A phenylalanine in one of the target's loops sits among several side chains of the starting nanobody, at one side of a site that also spans strands and a helix. The target is a B3 domain-containing protein from Fagaceae, possibly a single domain of it. All structures and binding outcomes here are computed, and none is measured.

Target sequence: MFKFTRVEVEHIFQNLDAEKVQKVKGGQDVRMKMVDFDTGTEHELLLRKVRHGDVYGFKLGWLTHFVVRRRLKVGEGIGLFVDQKSSKFYFSILSRAER

Starting nanobody: QVQLVESGGGLVQAGGSLRLSCAVSGRTSNIFAMGWFRQAPGKEREFVATISRNGRNTLYADSVKGRFTISRDTAKNMVFLQMNSLKIEDTALYYCAVEGIFRNIGGPDYAVLNYWGQGTQVTVSS

In silico complex, binder last:
Amino acid sequence: MFKFTRVEVEHIFQNLDAEKVQKVKGGQDVRMKMVDFDTGTEHELLLRKVRHGDVYGFKLGWLTHFVVRRRLKVGEGIGLFVDQKSSKFYFSILSRAER
Amino acid sequence: QVQLVESGGGLVQAGGSLRLSCAVSGRTSNIFAMGWFRQAPGKEREFVATISRNGRNTLYADSVKGRFTISRDTAKNMVFLQMNSLKIEDTALYYCAVEGIFRNIGGPDYAVLNYWGQGTQVTVSS
Repeated sequence: MFKFTRVEVEHIFQNLDAEKVQKVKGGQDVRMKMVDFDTGTEHELLLRKVRHGDVYGFKLGWLTHFVVRRRLKVGEGIGLFVDQKSSKFYFSILSRAER
Repeated sequence: QVQLVESGGGLVQAGGSLRLSCAVSGRTSNIFAMGWFRQAPGKEREFVATISRNGRNTLYADSVKGRFTISRDTAKNMVFLQMNSLKIEDTALYYCAVEGIFRNIGGPDYAVLNYWGQGTQVTVSS
């Protein structure tokens, strides 16, 4: 599971559709689309509230569509942004661990 | 710190063209995408276009698709916006920006990026 820090959550919620923010804060899983900016492909995943706190993250799709598909490793840098108009996430790999 | 400097704005007749430039300097290692935004008087700032770090993938607002083209020169850390078939409603202050989240996988490092240039004015006359 990919969990956001409090500062990252604040940024994300400022840039997401207010309806989606209300749903996820209320404990609903929200279907999100994430565009891999490097490959030009779009993938689905769930944004959810983690139990016992105001912690949020991606579940279902993060492992399969990004970690496995792109062979993400510890120590690699990634970038994310949210397009306010579409409420989509955009993903890119910034640095690889082995160089 | 990242510095963004826009240029290329001006006055142009409707149907004309302009090319905006953005020079990027400073610590650029965490920059994954760069974009153009615009703000007309009395309106909220709106997204125009963005381009990926490798320059291969782009996203455009519906209002500019087919008329505007974003590109970058990765060797010089430059981003460009070619604006064709300009309309009066394209009149705005145009900003180059870097916005988003950097994360190091499995490590504690993260950043929320919010860097904006001063803007360059584009005015389209009838």

Numbering is sequential along each chain, with no antibody scheme applied. The loop phenylalanine is target F37, met by binder A33, T50, S52 and N57. The binder's CDR3 runs along the target's strand residues G75 to L80 and reaches its helix at E8 and H11. Every substitution is in the binder and is compared with the running best, initially the starting design.

T58->S + R103->K comes out far ahead in the prediction and becomes the running best. In CDR2, serine grazes target F37 just as threonine does. In CDR3, lysine keeps the arginine's salt bridge to target E8, its contact with F2 and its hydrogen bonds to the backbone of K3 and I78, and adds packing against E8. Binder N54 also gains a hydrogen bond to the backbone of target D38. The slimmer cation may fit better, but the credit cannot be divided between the substitutions.

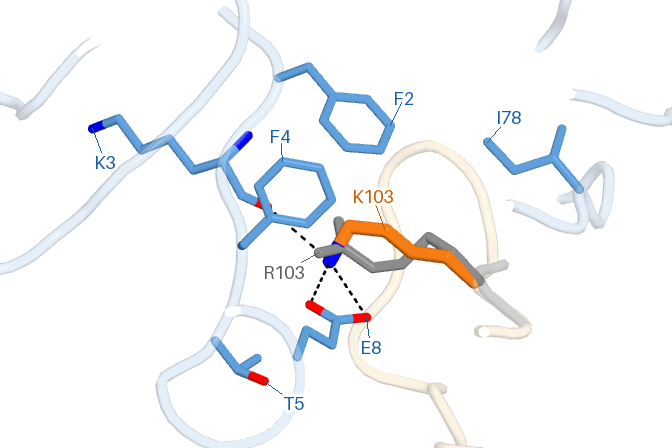
R103->K beside target F2, K3, F4, T5, E8 and I78, with the old side chain gray, the new one orange and the target's residues blue. The close-ups each come from a single predicted structure, whose polar contacts are dashed; the text counts only contacts that most of the models share.

I51->L leaves the prediction about level and is not kept. Both isomers only brush target F37, so moving the branch point of this CDR2 side chain apparently matters little.

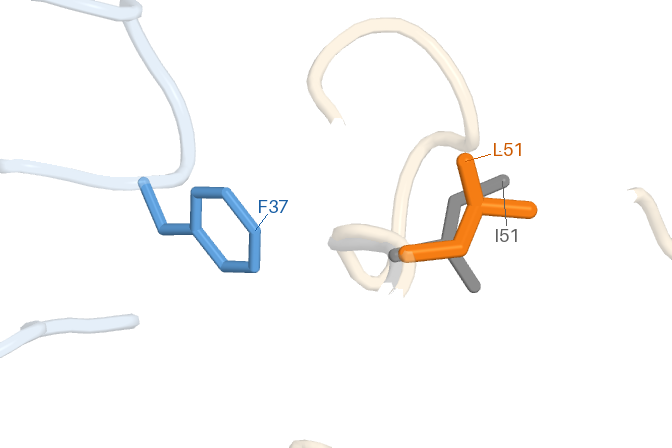
I51->L with target F37.

N30->R is favored by the calculation and is carried forward. This CDR1 position has only a glancing contact with target L94 before and after, and binder E99 loses its packing on target H11. The contacts do not explain the gain.

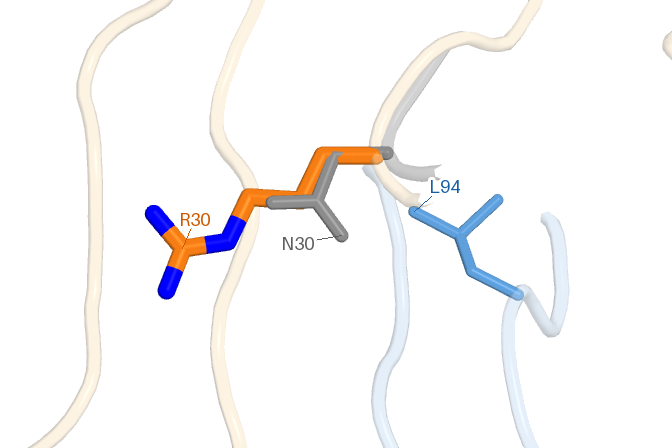
N30->R with target L94.

With F32->L the calculation shows no real preference, and phenylalanine stays. Both CDR1 side chains cover target G79, L80 and F81, while leucine trades L94 for F91 and S92. This strand surface seems to accept an aliphatic group as readily as a ring.

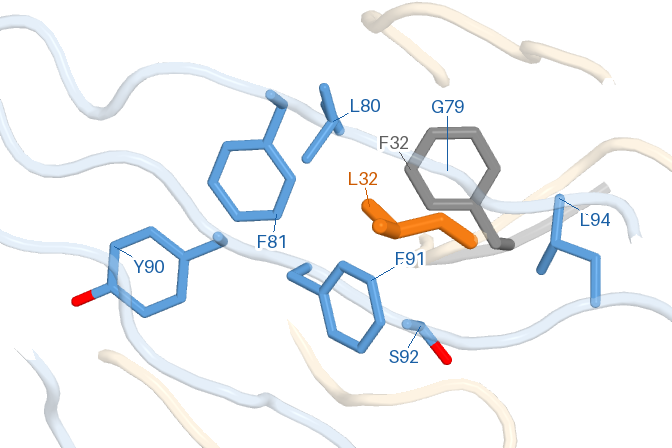
F32->L against target G79, L80, F81, Y90, F91, S92 and L94.

G100->R is strongly disfavored by the calculation. The CDR3 glycine lies in light contact with target H11, L80 and F81, and the arginine variant has no reliable modelled placement. There may be no room for a long, charged side chain where helix and strand meet.

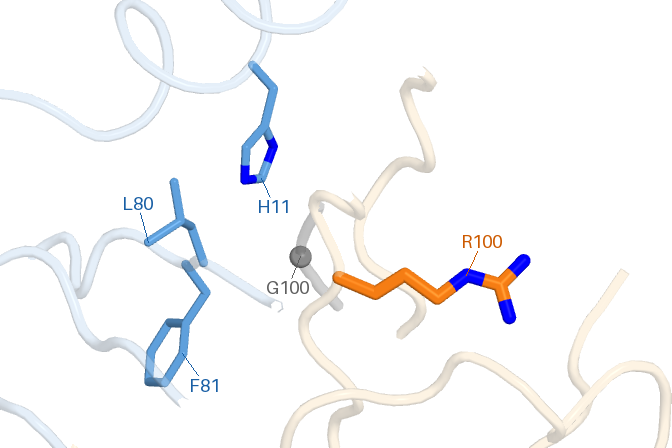
G100->R near target H11, L80 and F81.

G106->Y makes no appreciable difference to the prediction and is set aside. Where this CDR3 glycine skims target V74, tyrosine rests against both V74 and F2. The ring fits, but the extra contact brings no computed benefit.

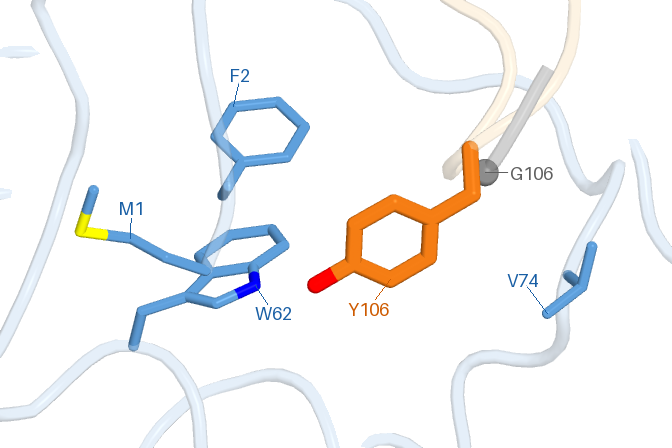
G106->Y near target M1, F2, W62 and V74.

I101->M comes out behind in the prediction. Methionine retains the isoleucine's packing on target E8, H11 and I12 and the main-chain hydrogen bond with L80, and now packs on L80 too. Elsewhere, binder A33 loses its contact with target F37. A stiffer, β-branched residue may better support this strand-like stretch of CDR3.

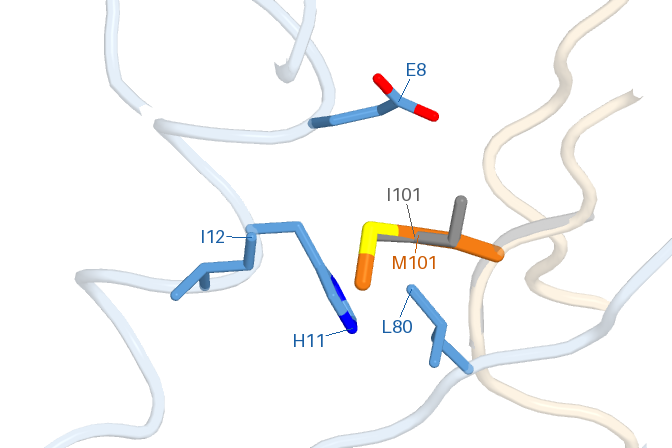
I101->M among target E8, H11, I12 and L80.

The calculation strongly disfavors S52->D. The CDR2 serine sits against target F37, and with aspartate the complex cannot be modelled with confidence. A plausible cause is the cost of pressing a carboxylate, stripped of water, against an aromatic ring.

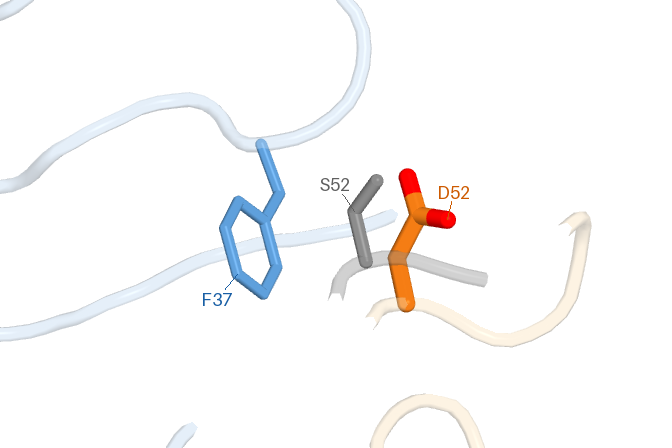
S52->D with target F37.

V112->Q is roughly neutral in the prediction, so valine remains. Valine packs on the target helix at V7, E8 and H11, whereas glutamine only brushes V7 and H11. This CDR3 contact seems to contribute little.

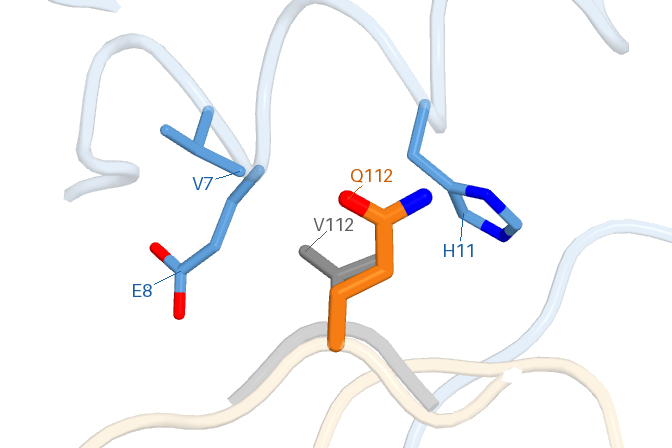
V112->Q beside target V7, E8 and H11.

F102->I falls behind in the prediction. The CDR3 phenylalanine spans target G77 and L94, but isoleucine holds only L94. Glycine leaves a strand's surface open, and a flat ring probably covers it better than a shorter, branched group.

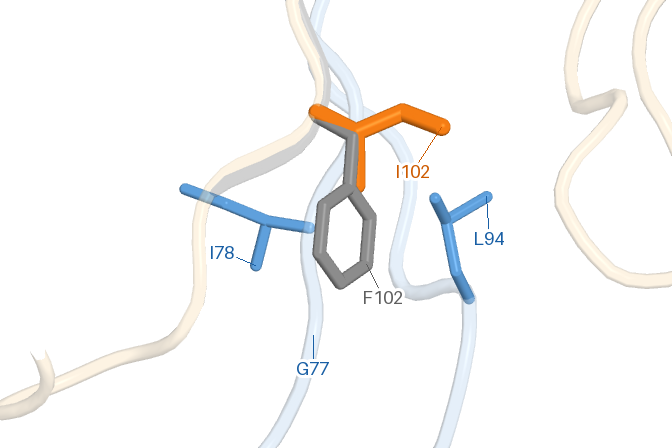
F102->I over target G77, I78 and L94.

N104->T comes out ahead in the prediction and joins the running best. Both residues lie lightly along target G75, E76 and G77, but the neighboring binder K103 now packs on target I78. Threonine favors extended backbones, so the benefit may come indirectly, from steadying CDR3 along the target strand.

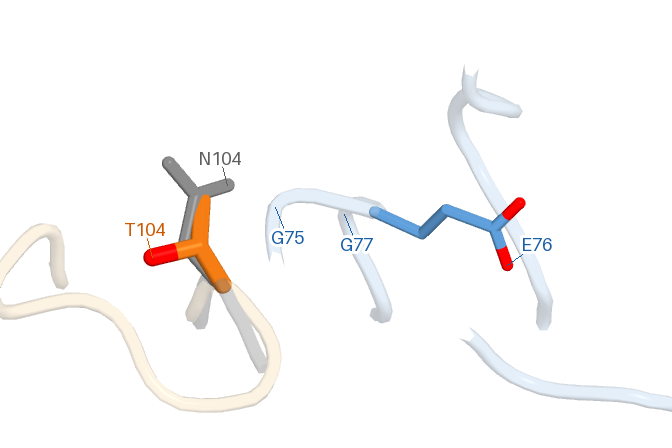
N104->T along target G75, E76 and G77.

For I105->Y the prediction is essentially unchanged, and isoleucine is retained. Tyrosine keeps the packing on target W62, K73 and V74, exchanges E76 and I78 for V67 and L72, and preserves the main-chain hydrogen bonds with G75 and E76. This partly hydrophobic patch appears to accommodate either shape.

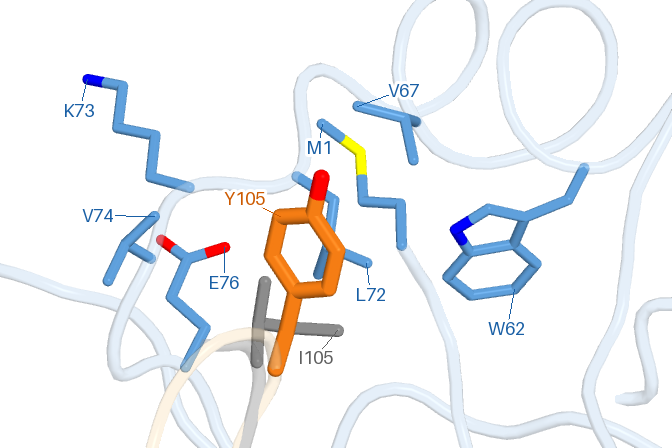
I105->Y among target M1, W62, V67, L72, K73, V74 and E76.

L59->W lands far behind in the prediction. The CDR2 leucine fits against target D83 and Y90, while the tryptophan variant yields no trustworthy arrangement of the complex. The indole is probably too bulky for this space.

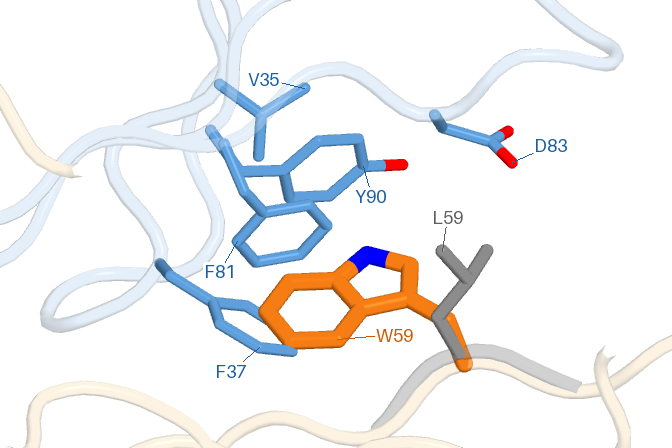
L59->W, laid onto the earlier design's pose, with target V35, F37, F81, D83 and Y90.

K103->Y is disfavored by the calculation. Tyrosine keeps the packing on target F2, E8 and I78 and extends it to L80, but the salt bridge to E8 becomes a hydrogen bond, and the bond to the K3 backbone disappears. Among other shifts, binder I105 loses target W62 and binder Y110 loses target T5. Added nonpolar contact seems a poor exchange for the positive charge.

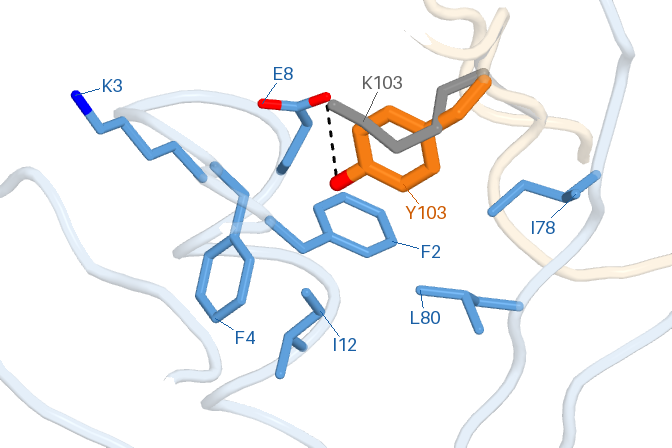
K103->Y among target F2, K3, F4, E8, I12, I78 and L80.

S58->E puts the design far behind in the prediction. Either residue merely grazes target F37. Binder F32 gains contact with target F81, but the salt bridge between binder framework residue D62 and target K85 is lost. The local contacts do not account for so large a drop, though an added negative charge may be unwelcome when adjacent binder residues contact target D38 and D83.

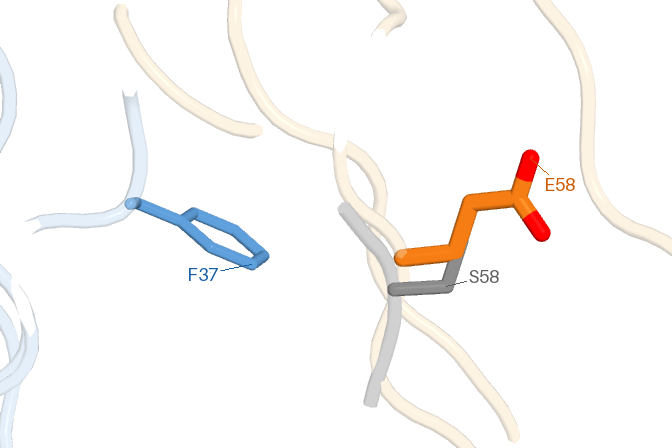
S58->E with target F37.

Y110->N is neither favored nor disfavored by the calculation and is not adopted. The CDR3 tyrosine leans on target T5 and E8, while asparagine hardly reaches E8, and binder K103 shifts its packing from target I78 to F4. The ring appears dispensable here.

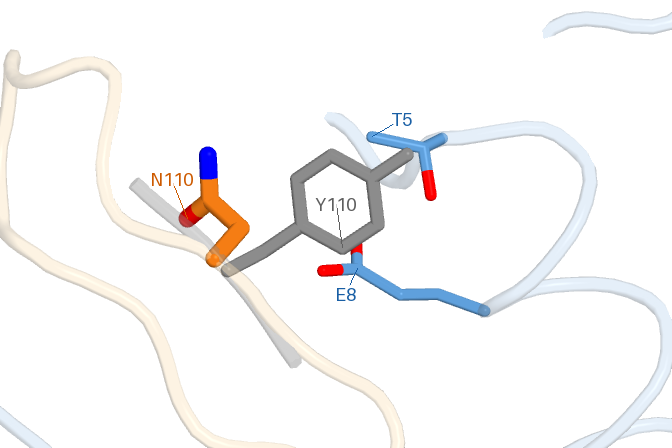
Y110->N beside target T5 and E8.

K103->G is heavily disfavored by the calculation. Only the main-chain hydrogen bond with target I78 survives at this position. The salt bridge to E8, the bond to the K3 backbone and the packing on F2, E8 and I78 all go with the side chain. Glycine's larger penalty relative to tyrosine suggests that filling this space matters as well as charge, although added flexibility may contribute.

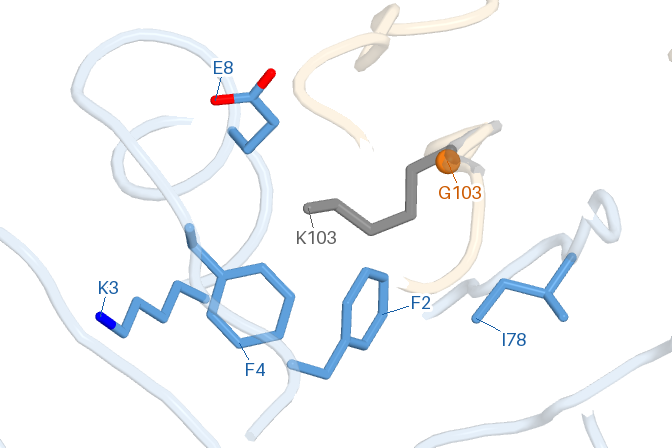
K103->G with target F2, K3, F4, E8 and I78.

I51->Y + F102->S comes out far behind in the prediction. Tyrosine at 51 still just brushes target F37. Serine at 102 gives up the ring's packing on target G77 and L94, leaving faint contacts with I78, G79 and L94. Binder L59 also loses target D83, and the salt bridge from binder D62 to target K85 breaks, despite new packing by binder F32 and E99. Losing the ring is a plausible cause, given F102->I, but neither substitution is tested alone.

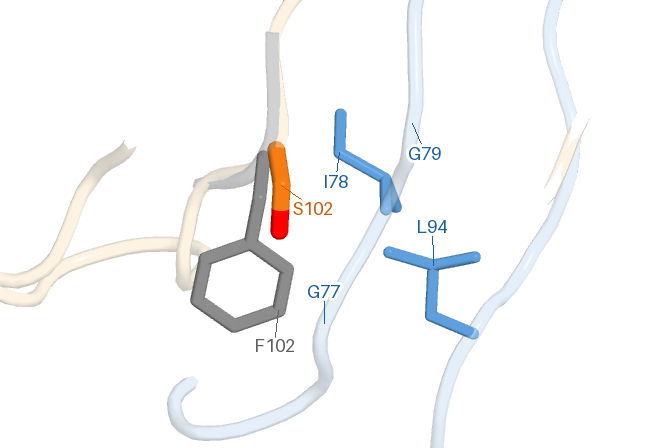
F102->S over target G77, I78, G79 and L94.

The overall best carries N30->R + T58->S + R103->K + N104->T. It comes out far ahead of the starting design in the prediction, and its interface is modelled with confidence.

Final nanobody: QVQLVESGGGLVQAGGSLRLSCAVSGRTSRIFAMGWFRQAPGKEREFVATISRNGRNSLYADSVKGRFTISRDTAKNMVFLQMNSLKIEDTALYYCAVEGIFKTIGGPDYAVLNYWGQGTQVTVSS

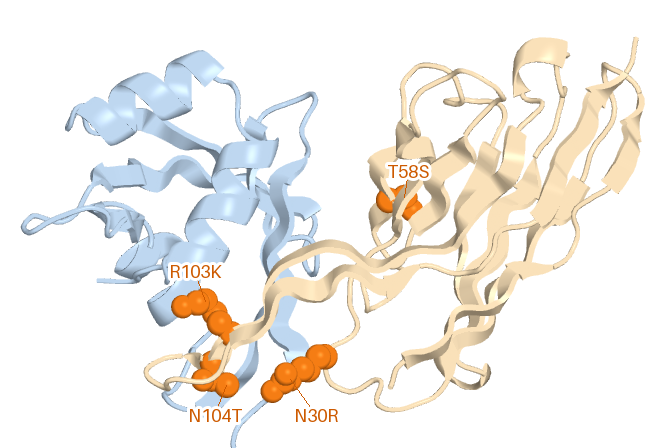
The whole final complex, with the target pale blue, the binder pale orange and the side chains that differ from the start as orange spheres.

For this target, the predictions favor a CDR3 that pairs its backbone with target G75, E76, I78 and L80. Along that stretch, they favor glycine at binder 100, isoleucine at 101 against the helix, and phenylalanine at 102 over target G77 and L94. Position 103 does best with a long, positively charged side chain reaching target E8, followed by threonine at 104. Around target F37 and Y90, the favored CDR2 has small, uncharged residues at 52 and 58 and leucine at 59. Arginine at binder 30 is also favored, for no evident structural reason.

Binder positions 32 and 105 accept both the aliphatic and the aromatic residues tried, and the single substitutions at 51, 106, 110 and 112 leave predicted binding about the same. The calculations argue against acidic side chains at 52 or 58, arginine at 100, tryptophan at 59, methionine at 101, and giving up either the ring at 102 or the charge at 103.